# An antibody Fv against an FeS cluster biogenesis domain

The target is an FeS cluster biogenesis domain-containing protein from unclassified Bacillota, possibly one domain of a larger protein. The binder is an antibody Fv, with its heavy chain (HC) and light chain (LC) each numbered sequentially.

Target sequence: MRITDNAKIVLQKVMLENERDCLWVGLQETCCGTSISVALAIAAEDDKVIEINGVPVIMQLEAVERADSIEIDEKDGQLFFNDTQAADCANCSH

Starting design: VH: EVQLQQSGPELVKPGASVKMSCKASGYSYSFDLLHWVKQKPGQGLEWIGYIVPDVDFTKYNEKFKGKATLTSDKSSSTAYMELSSLASEDSAVYYCARARLRRPFDYWGQGTLVTVSA VL: NIMMTQSPSSLAVSAGEKVTMSCKSSQSLLDEGRGKDGLAWYQQKPGQSPKLLIYWASTRYSGVPDRFTGSGSGTDFTLTISSVQAEDLAVYYCHQNLNGRTFGGGTKLEIK

Modelled complex:
Amino acid sequence: MRITDNAKIVLQKVMLENERDCLWVGLQETCCGTSISVALAIAAEDDKVIEINGVPVIMQLEAVERADSIEIDEKDGQLFFNDTQAADCANCSH
Amino acid sequence: EVQLQQSGPELVKPGASVKMSCKASGYSYSFDLLHWVKQKPGQGLEWIGYIVPDVDFTKYNEKFKGKATLTSDKSSSTAYMELSSLASEDSAVYYCARARLRRPFDYWGQGTLVTVSA
Amino acid sequence: NIMMTQSPSSLAVSAGEKVTMSCKSSQSLLDEGRGKDGLAWYQQKPGQSPKLLIYWASTRYSGVPDRFTGSGSGTDFTLTISSVQAEDLAVYYCHQNLNGRTFGGGTKLEIK
């Protein structure tokens, strides 16, 4: 998983405002296939915390492979995901 | 290794302002908060607030709002605290210290002595 | 605001003796998201900056000797020095980081 420098800035602010110290990344099922789920969290003493572009992350084991195609970016103050393996959602919107 | 180097002692008159610095040497990690702590002579410790240099985010102890102003220069890895409208109760040693959210102060500067003399 | 009360305010002991000091908070320091108490202990030797000894109530910081032990939970916390040495002459502060940051008034340890 990649996090852009602009996204890092927004994540830092959001974490500080919500008094959370890490990002939690898990697997999510959608109608278009699997994706990642991202939330703010507080790391427990025994959590394995990794750093992605300096952002502390708790990466769930089942999300590791899927997250490899995900980039968290920023546009107009909002976070969004770039996904190089996104499923064709045309089948879901019919 | 991370070190926090603070500016030298200040002797100032009542009603003046003073600006002190805290320079981080070595690598400063993202999400490290730079805090300021007051200690009056022979007394305990009092938290002033913190700044996050990367995002210029500040949080203050309500007691010090209007007294202390926290700023930073990211290019020099230096944080600043300005104390305004100085009075005798502002005479103290002021420390900078590092911590993450809800974490202890693991690195401390050597302190800056401020003496307010009429 | 969380108030922190330390006792005693000072004590004096001979080298080799066991020392126990208390820290009490006005409300629980349990960080439910973390499952730990947001309580730390600092040592401040004369003329020096404070140094971290204990965090999460009972976890020793790196390089802290085994004679320093933190214990307690919720609102009642204890720092114990099992065999005091001459270099332990200091003021000891407890500190909460759960909501804002508040220090106790300190316990001054003197060696006879």
């Amino acid at each position: 998983m990649r996090i852009t420098d602009n996204a890092k800035i927004v994540l830092q602010k959001v974490m500080l405002e919500n008094e959370r110290d890490c990002l939690w990344v898990g697997l999510q099922e959608t109608c278009c296939g699997t994706s990642i789920s991202v939330a703010l969290a507080i790391a427990a003493e025994d959590d394995k915390v990794i750093e992605i572009n300096g952002v502390p992350v708790i990466m769930q084991l089942e999300a590791v492979e899927r997250a490899d195609s995900i980039e968290i970016d920023e546009k107009d103050g909002q976070l969004f995901f770039n996904d190089t393996q996104a499923a064709d959602c045309a089948n879901c919107s019919h | 290794e991370v070190q926090l180097q603070q500016s030298g002692p200040e002797l100032v008159k009542p009603g003046a302002s003073v600006k002190m610095s805290c320079k981080a040497s070595g690598y400063s990690y993202s999400f490290d908060l730079l805090h300021w702590v007051k200690q009056k002579p022979g007394q305990g410790l009092e938290w002033i607030g913190y700044i996050v240099p990367d995002v210029d985010f500040t949080k203050y102890n309500e007691k010090f709002k209007g007294k202390a102003t926290l700023t930073s220069d990211k290019s020099s890895s230096t944080a600043y605290m300005e104390l305004s409208s100085l009075a005798s109760e502002d005479s103290a040693v002021y420390y900078c210290a590092r911590a993450r959210l809800r974490r202890p102060f693991d690195y401390w500067g050597q302190g800056t002595l401020v003496t307010v003399s009429a | 605001n969380i108030m922190m009360t330390q006792s005693p305010s000072s004590l004096a002991v001979s080298a080799g003796e066991k020392v126990t000091m208390s820290c009490k908070s006005s409300q629980s320091l349990l960080d439910e998201g973390r499952g730990k108490d947001g309580l730390a202990w600092y040592q401040q030797k004369p003329g020096q900056s404070p140094k971290l000894l204990i965090y999460w109530a009972s976890t020793r910081y790196s390089g802290v000797p085994d004679r320093f032990t933190g214990s307690g939970s919720g609102t009642d916390f204890t720092l114990t020095i099992s065999s005091v040495q001459a270099e332990d002459l200091a003021v000891y502060y407890c500190h909460q980081n759960l909501n804002g940051r508040t220090f106790g008034g300190g316990t001054k340890l003197e060696i006879k």

The HC lies against a target helix, where HC Phe31, Val52, Val55, Phe57 and Leu101 cover a stretch from Ile9 to Glu19. HC Lys59 and Arg102 form salt bridges with target Glu19. The LC reaches target Asp21 and the loop from Ile42 to Glu45 through LC Arg34, Lys36 and Trp56.

All structures and binding changes here are computed predictions for each variant, not measurements. Each design is compared with the template, the best design so far. Residues labelled HC or LC belong to the binder, and unlabelled ones to the target.

## HC D54L

This swap is predicted to be damaging. HC Asp54, in CDR-H2, only grazes Gln12, yet the leucine design has no reliable pose. A hydrophobic side chain may suit this polar edge poorly, though so faint a contact explains little.

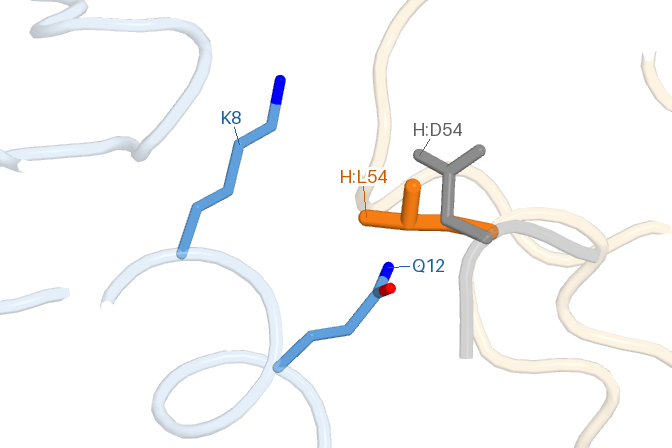
HC D54L near Lys8 and Gln12, with the old side chain gray, the new one orange and target residues blue. These views use one predicted model apiece and draw its polar contacts as dashes; only those that persist from model to model count as bonds in the text.

## HC Y29L

Predicted affinity is higher, and this design becomes the template. HC Tyr29, in CDR-H1, has no stable contact with the target, while leucine just brushes Glu51. The smaller side chain may help the loop settle, but the contact itself hardly accounts for the gain.

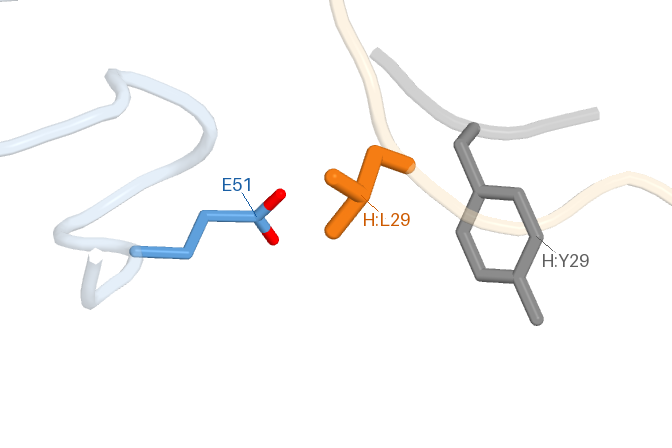
HC Y29L near Glu51, with the old binder laid onto the new pose.

## HC F57D

The design underperforms badly in silico and is set aside. HC Phe57 rests on Leu16 and Glu17, whereas aspartate yields no dependable pose. The swap removes a nonpolar cover from the leucine and would put a negative charge beside a glutamate, both plausible costs.

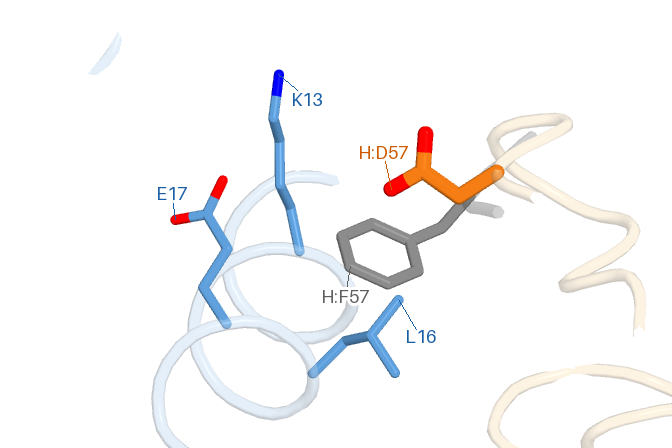
HC F57D beside Lys13, Leu16 and Glu17.

## HC L33F + HC D54K

The pair is predicted to be advantageous, and both swaps enter the template. HC Leu33 scarcely reaches Leu16, but the larger phenylalanine packs against Leu16 and Asp21. HC Lys54 makes no lasting contact, giving up the aspartate's light touch on Gln12.

The surroundings shift too. HC Val55 trades Ile9 for Leu16, HC Arg100 gains a salt bridge to Asp21, and LC Arg34 bonds to the Ile42 backbone. HC Leu101 leaves Leu16, and HC Arg102 loses its bridge to Glu19. Fuller packing around Leu16 is a reasonable explanation, but neither swap can be credited alone.

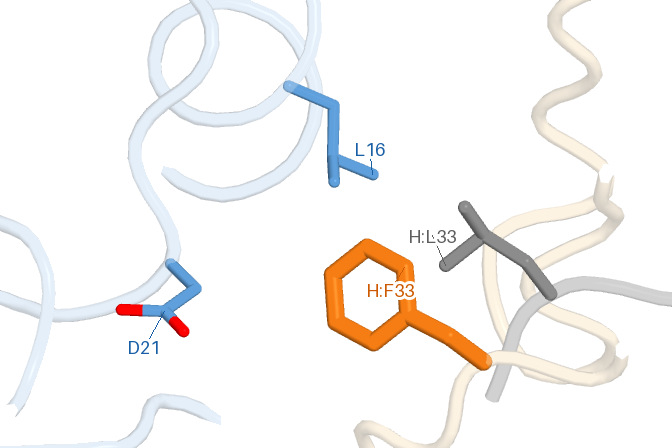
HC L33F beside Leu16 and Asp21.

## HC S30P + HC F57Y

These swaps are predicted to be tolerated, with no clear gain, so the template stays. HC Ser30 hydrogen-bonds to Glu51, while proline instead leans on Glu51 and Pro56. HC Tyr57 keeps the ring's contacts with Leu16 and Glu17 and adds a hydrogen bond to the Leu16 backbone. LC Arg34 slips off Ala44. Gains and losses may roughly cancel.

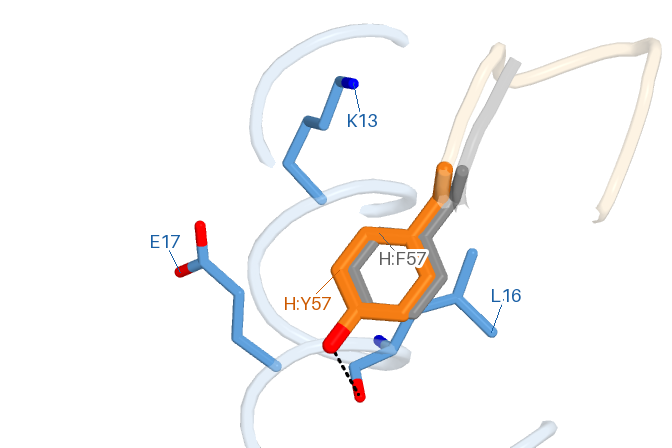
HC F57Y beside Lys13, Leu16 and Glu17.

## HC V52M

Predicted affinity is much lower, and valine is retained. HC Val52 sits against Leu16, and the methionine design cannot be placed with confidence. Both residues are hydrophobic, so the likely problem is shape: a long chain may not fit where a compact one does.

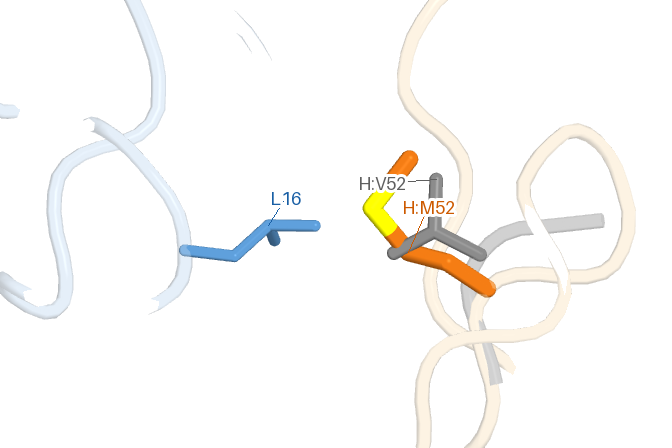
HC V52M beside Leu16.

## HC F57P

Proline here is predicted to be severely damaging and is not kept. It still meets Leu16 but loses the phenylalanine's contact with Glu17. Its small ring probably covers too little of the helix, and its constrained backbone may distort CDR-H2.

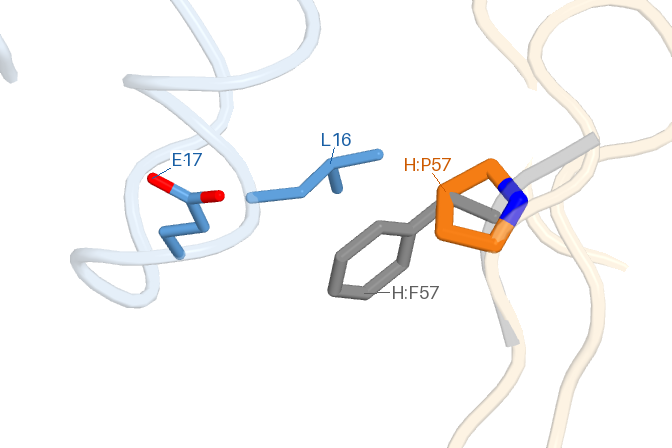
HC F57P beside Leu16 and Glu17.

## HC R103G

This design outperforms the template in silico and replaces it. HC Arg103, in CDR-H3, hydrogen-bonds to the backbone of Ala43 and Ala44, while glycine makes no persistent contact. HC Arg100 now bonds to the Ala44 backbone, giving up its salt bridge with Asp21, and HC Ser30 gains packing against Gly54. Removing a bulky side chain from a run of arginines may let the loop seat better, with a neighbour taking over part of its role.

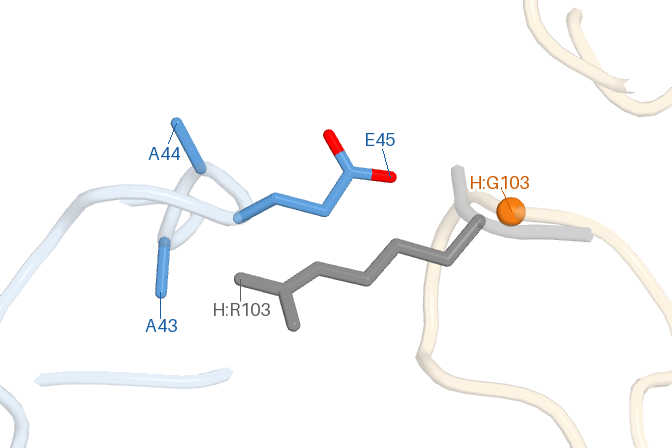
HC R103G near Ala43, Ala44 and Glu45.

## HC S30P + HC F57Y

On the updated template, this pair is predicted to be damaging and is dropped. HC Ser30 now bonds to Glu51 through both side chain and backbone, and packs against Gly54. Proline exchanges all of this for contact with Pro56. HC Tyr57 again keeps its packing and bonds to the Leu16 backbone. The earlier tolerance may have vanished because serine now has more to lose.

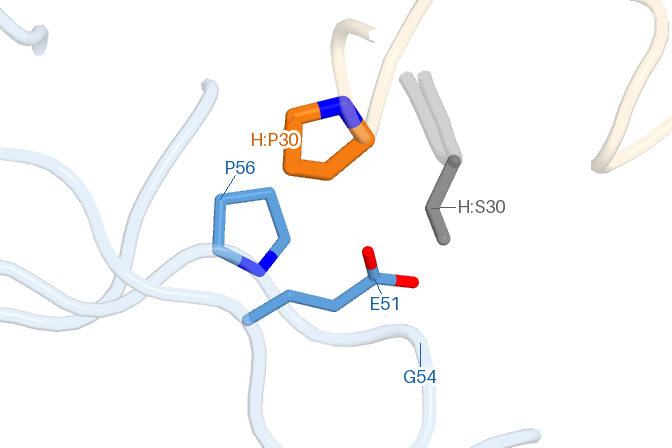
HC S30P near Glu51, Gly54 and Pro56.

## HC V55W

Predicted affinity is far lower, so the template is unchanged. HC Val55 nestles against Gln12, Lys13 and Leu16, and no credible pose emerges with tryptophan. The indole is probably too large for a position this close to the helix.

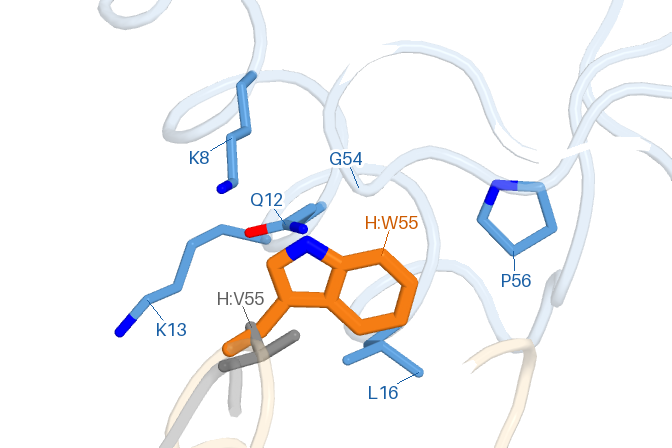
HC V55W laid onto the earlier design's pose, with Lys8, Gln12, Lys13, Leu16, Gly54 and Pro56.

## LC G33D

The swap is predicted to be tolerated but brings no advantage and is not adopted. LC Gly33, in CDR-L1, has no regular target contact, and aspartate only skims Ile42. Elsewhere, LC Tyr55 gains a hydrogen bond to Glu45, while HC Arg102 approaches the like-charged Arg20. These effects may offset each other.

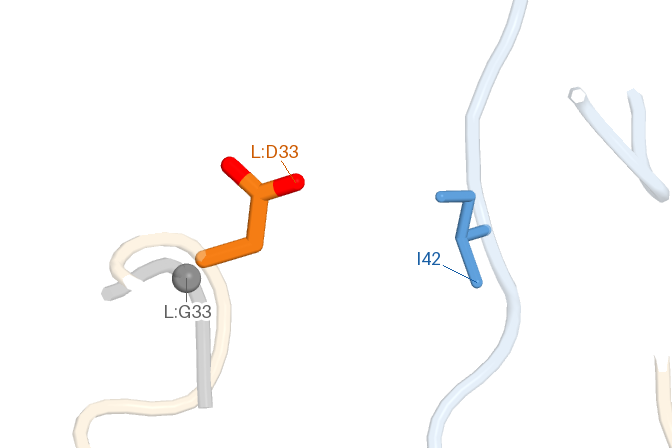
LC G33D near Ile42.

## HC F57Y

Alone, this swap underperforms by a wide margin in silico, and phenylalanine stays. Tyrosine preserves the packing on Leu16 and Glu17 and adds its bond to the Leu16 backbone. The contacts do not explain the loss, or why it exceeds that of the pair with HC S30P. An extra hydrogen bond is no guarantee of a better design.

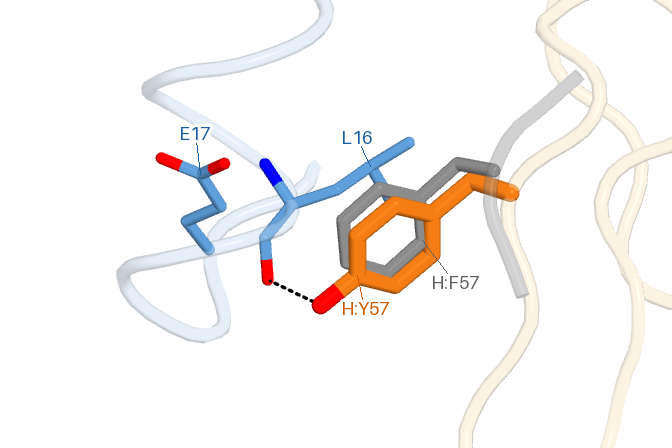
HC F57Y beside Leu16 and Glu17.

## HC V55L + LC W56H

Together these swaps are predicted to be strongly damaging, and neither is kept. HC Leu55 holds Gln12 and Leu16 but loses the valine's contact with Lys13. LC His56, like the tryptophan, both packs against Glu45 and hydrogen-bonds to it. HC Ser30 also loses a bond to Glu51. Leucine may nudge the HC off its seat, or the smaller ring may cover Glu45 less well; the two cannot be separated.

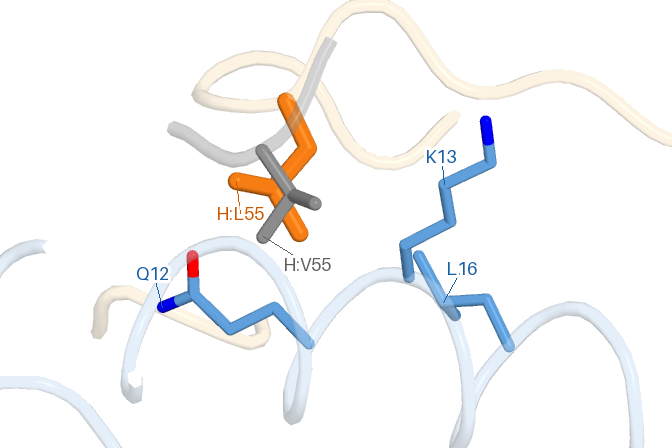
HC V55L beside Gln12, Lys13 and Leu16.

## HC S30P + LC G35N

Predicted affinity is lower, and the template stands. HC Pro30 touches Glu51 and Pro56 but forfeits the serine's hydrogen bonds and its contact with Gly54. LC position 35 has no consistent contact as either glycine or asparagine. HC Arg100 also loses its bond to the Ala44 backbone. The missing bonds are a plausible cause, though either swap could contribute.

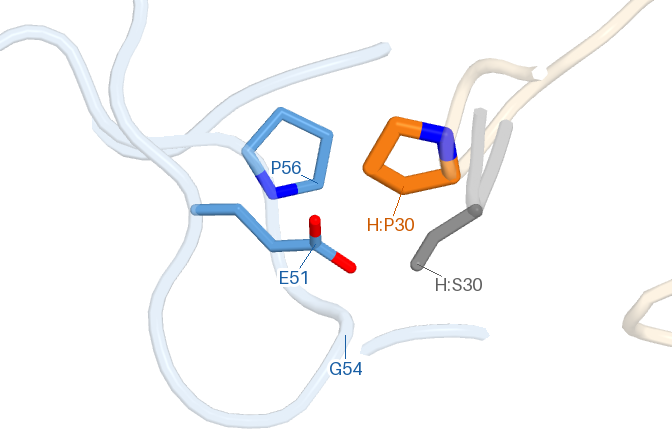
HC S30P near Glu51, Gly54 and Pro56.

## HC S30P

By itself, this swap underperforms in silico and is discarded. Proline packs only against Pro56, replacing the serine's contacts with Glu51 and Gly54. With neither a hydroxyl nor a backbone NH, it cannot donate a hydrogen bond to Glu51, which probably explains its cost on this template.

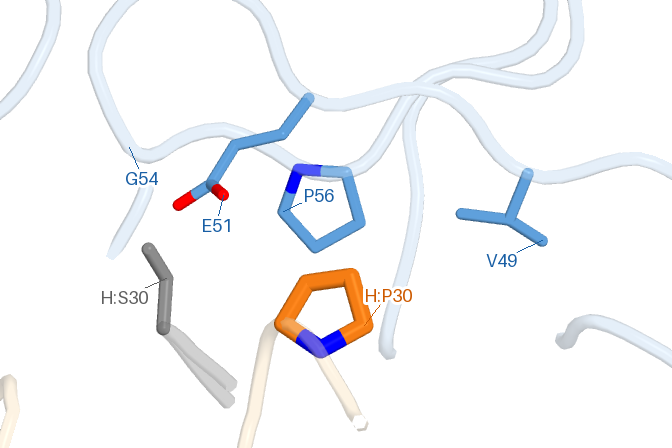
HC S30P near Val49, Glu51, Gly54 and Pro56.

## HC L29Y

Restoring tyrosine is predicted to be damaging, so leucine remains. Both side chains make only glancing contact with Glu51. The preference for leucine thus holds in two backgrounds, although direct contacts offer no reason for it.

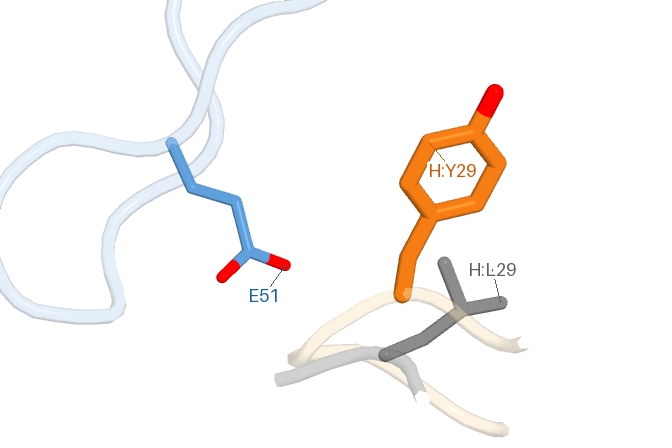
HC L29Y near Glu51.

## HC F33P

Predicted affinity is sharply lower, and the design is not carried forward. HC Phe33 spans Leu16 and Asp21, while the proline variant has no well-defined pose. Losing the aromatic surface probably leaves a gap, and proline may also disturb the local backbone.

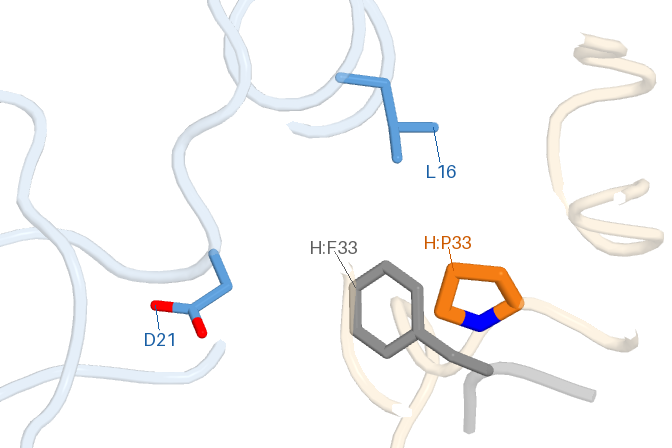
HC F33P beside Leu16 and Asp21.

## The final design and what the target favors

The best design carries HC Y29L + HC L33F + HC D54K + HC R103G. Its predicted affinity is much higher than that of the start, with moderate confidence in the modelled interface.

Final design: VH: EVQLQQSGPELVKPGASVKMSCKASGYSLSFDFLHWVKQKPGQGLEWIGYIVPKVDFTKYNEKFKGKATLTSDKSSSTAYMELSSLASEDSAVYYCARARLRGPFDYWGQGTLVTVSA VL: NIMMTQSPSSLAVSAGEKVTMSCKSSQSLLDEGRGKDGLAWYQQKPGQSPKLLIYWASTRYSGVPDRFTGSGSGTDFTLTISSVQAEDLAVYYCHQNLNGRTFGGGTKLEIK

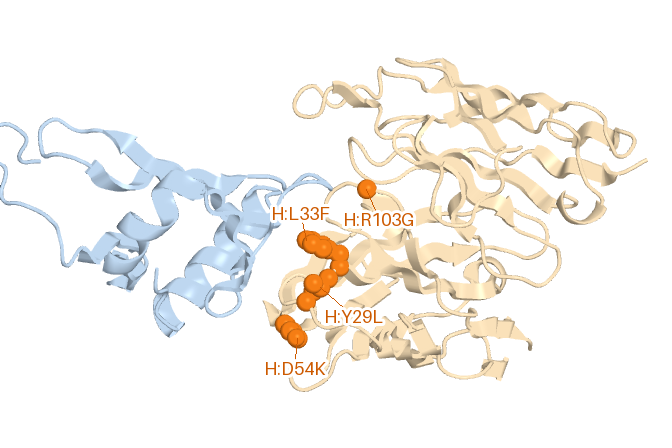
The whole final complex, with the target pale blue, the binder pale orange and side chains that differ from the start as orange spheres.

The predictions favor a close-fitting hydrophobic cluster around Leu16, with phenylalanines at HC 31, 33 and 57 and compact valines at HC 52 and 55. Around it, HC Ser30 donates hydrogen bonds to Glu51, HC Lys59 pairs with Glu19, and HC Leu101 lies along Glu19 to Asp21. HC Arg100 and Arg102, with LC Arg34, Tyr55 and Trp56, hold the loop from Ile42 to Glu45. Of these residues, only HC Ser30, Phe33, Val52, Val55 and Phe57 are tested singly, so the needs of the others are inferred mainly from the pose.

At the margins, the predictions prefer leucine to tyrosine at HC 29 and glycine to arginine at HC 103, while HC Lys54 is supported only alongside HC Phe33. They disfavor bulkier side chains at HC 52 and 55, leucine at HC 54, aspartate or tyrosine at HC 57, and proline at HC 33, at HC 57 or, in the final setting, at HC 30.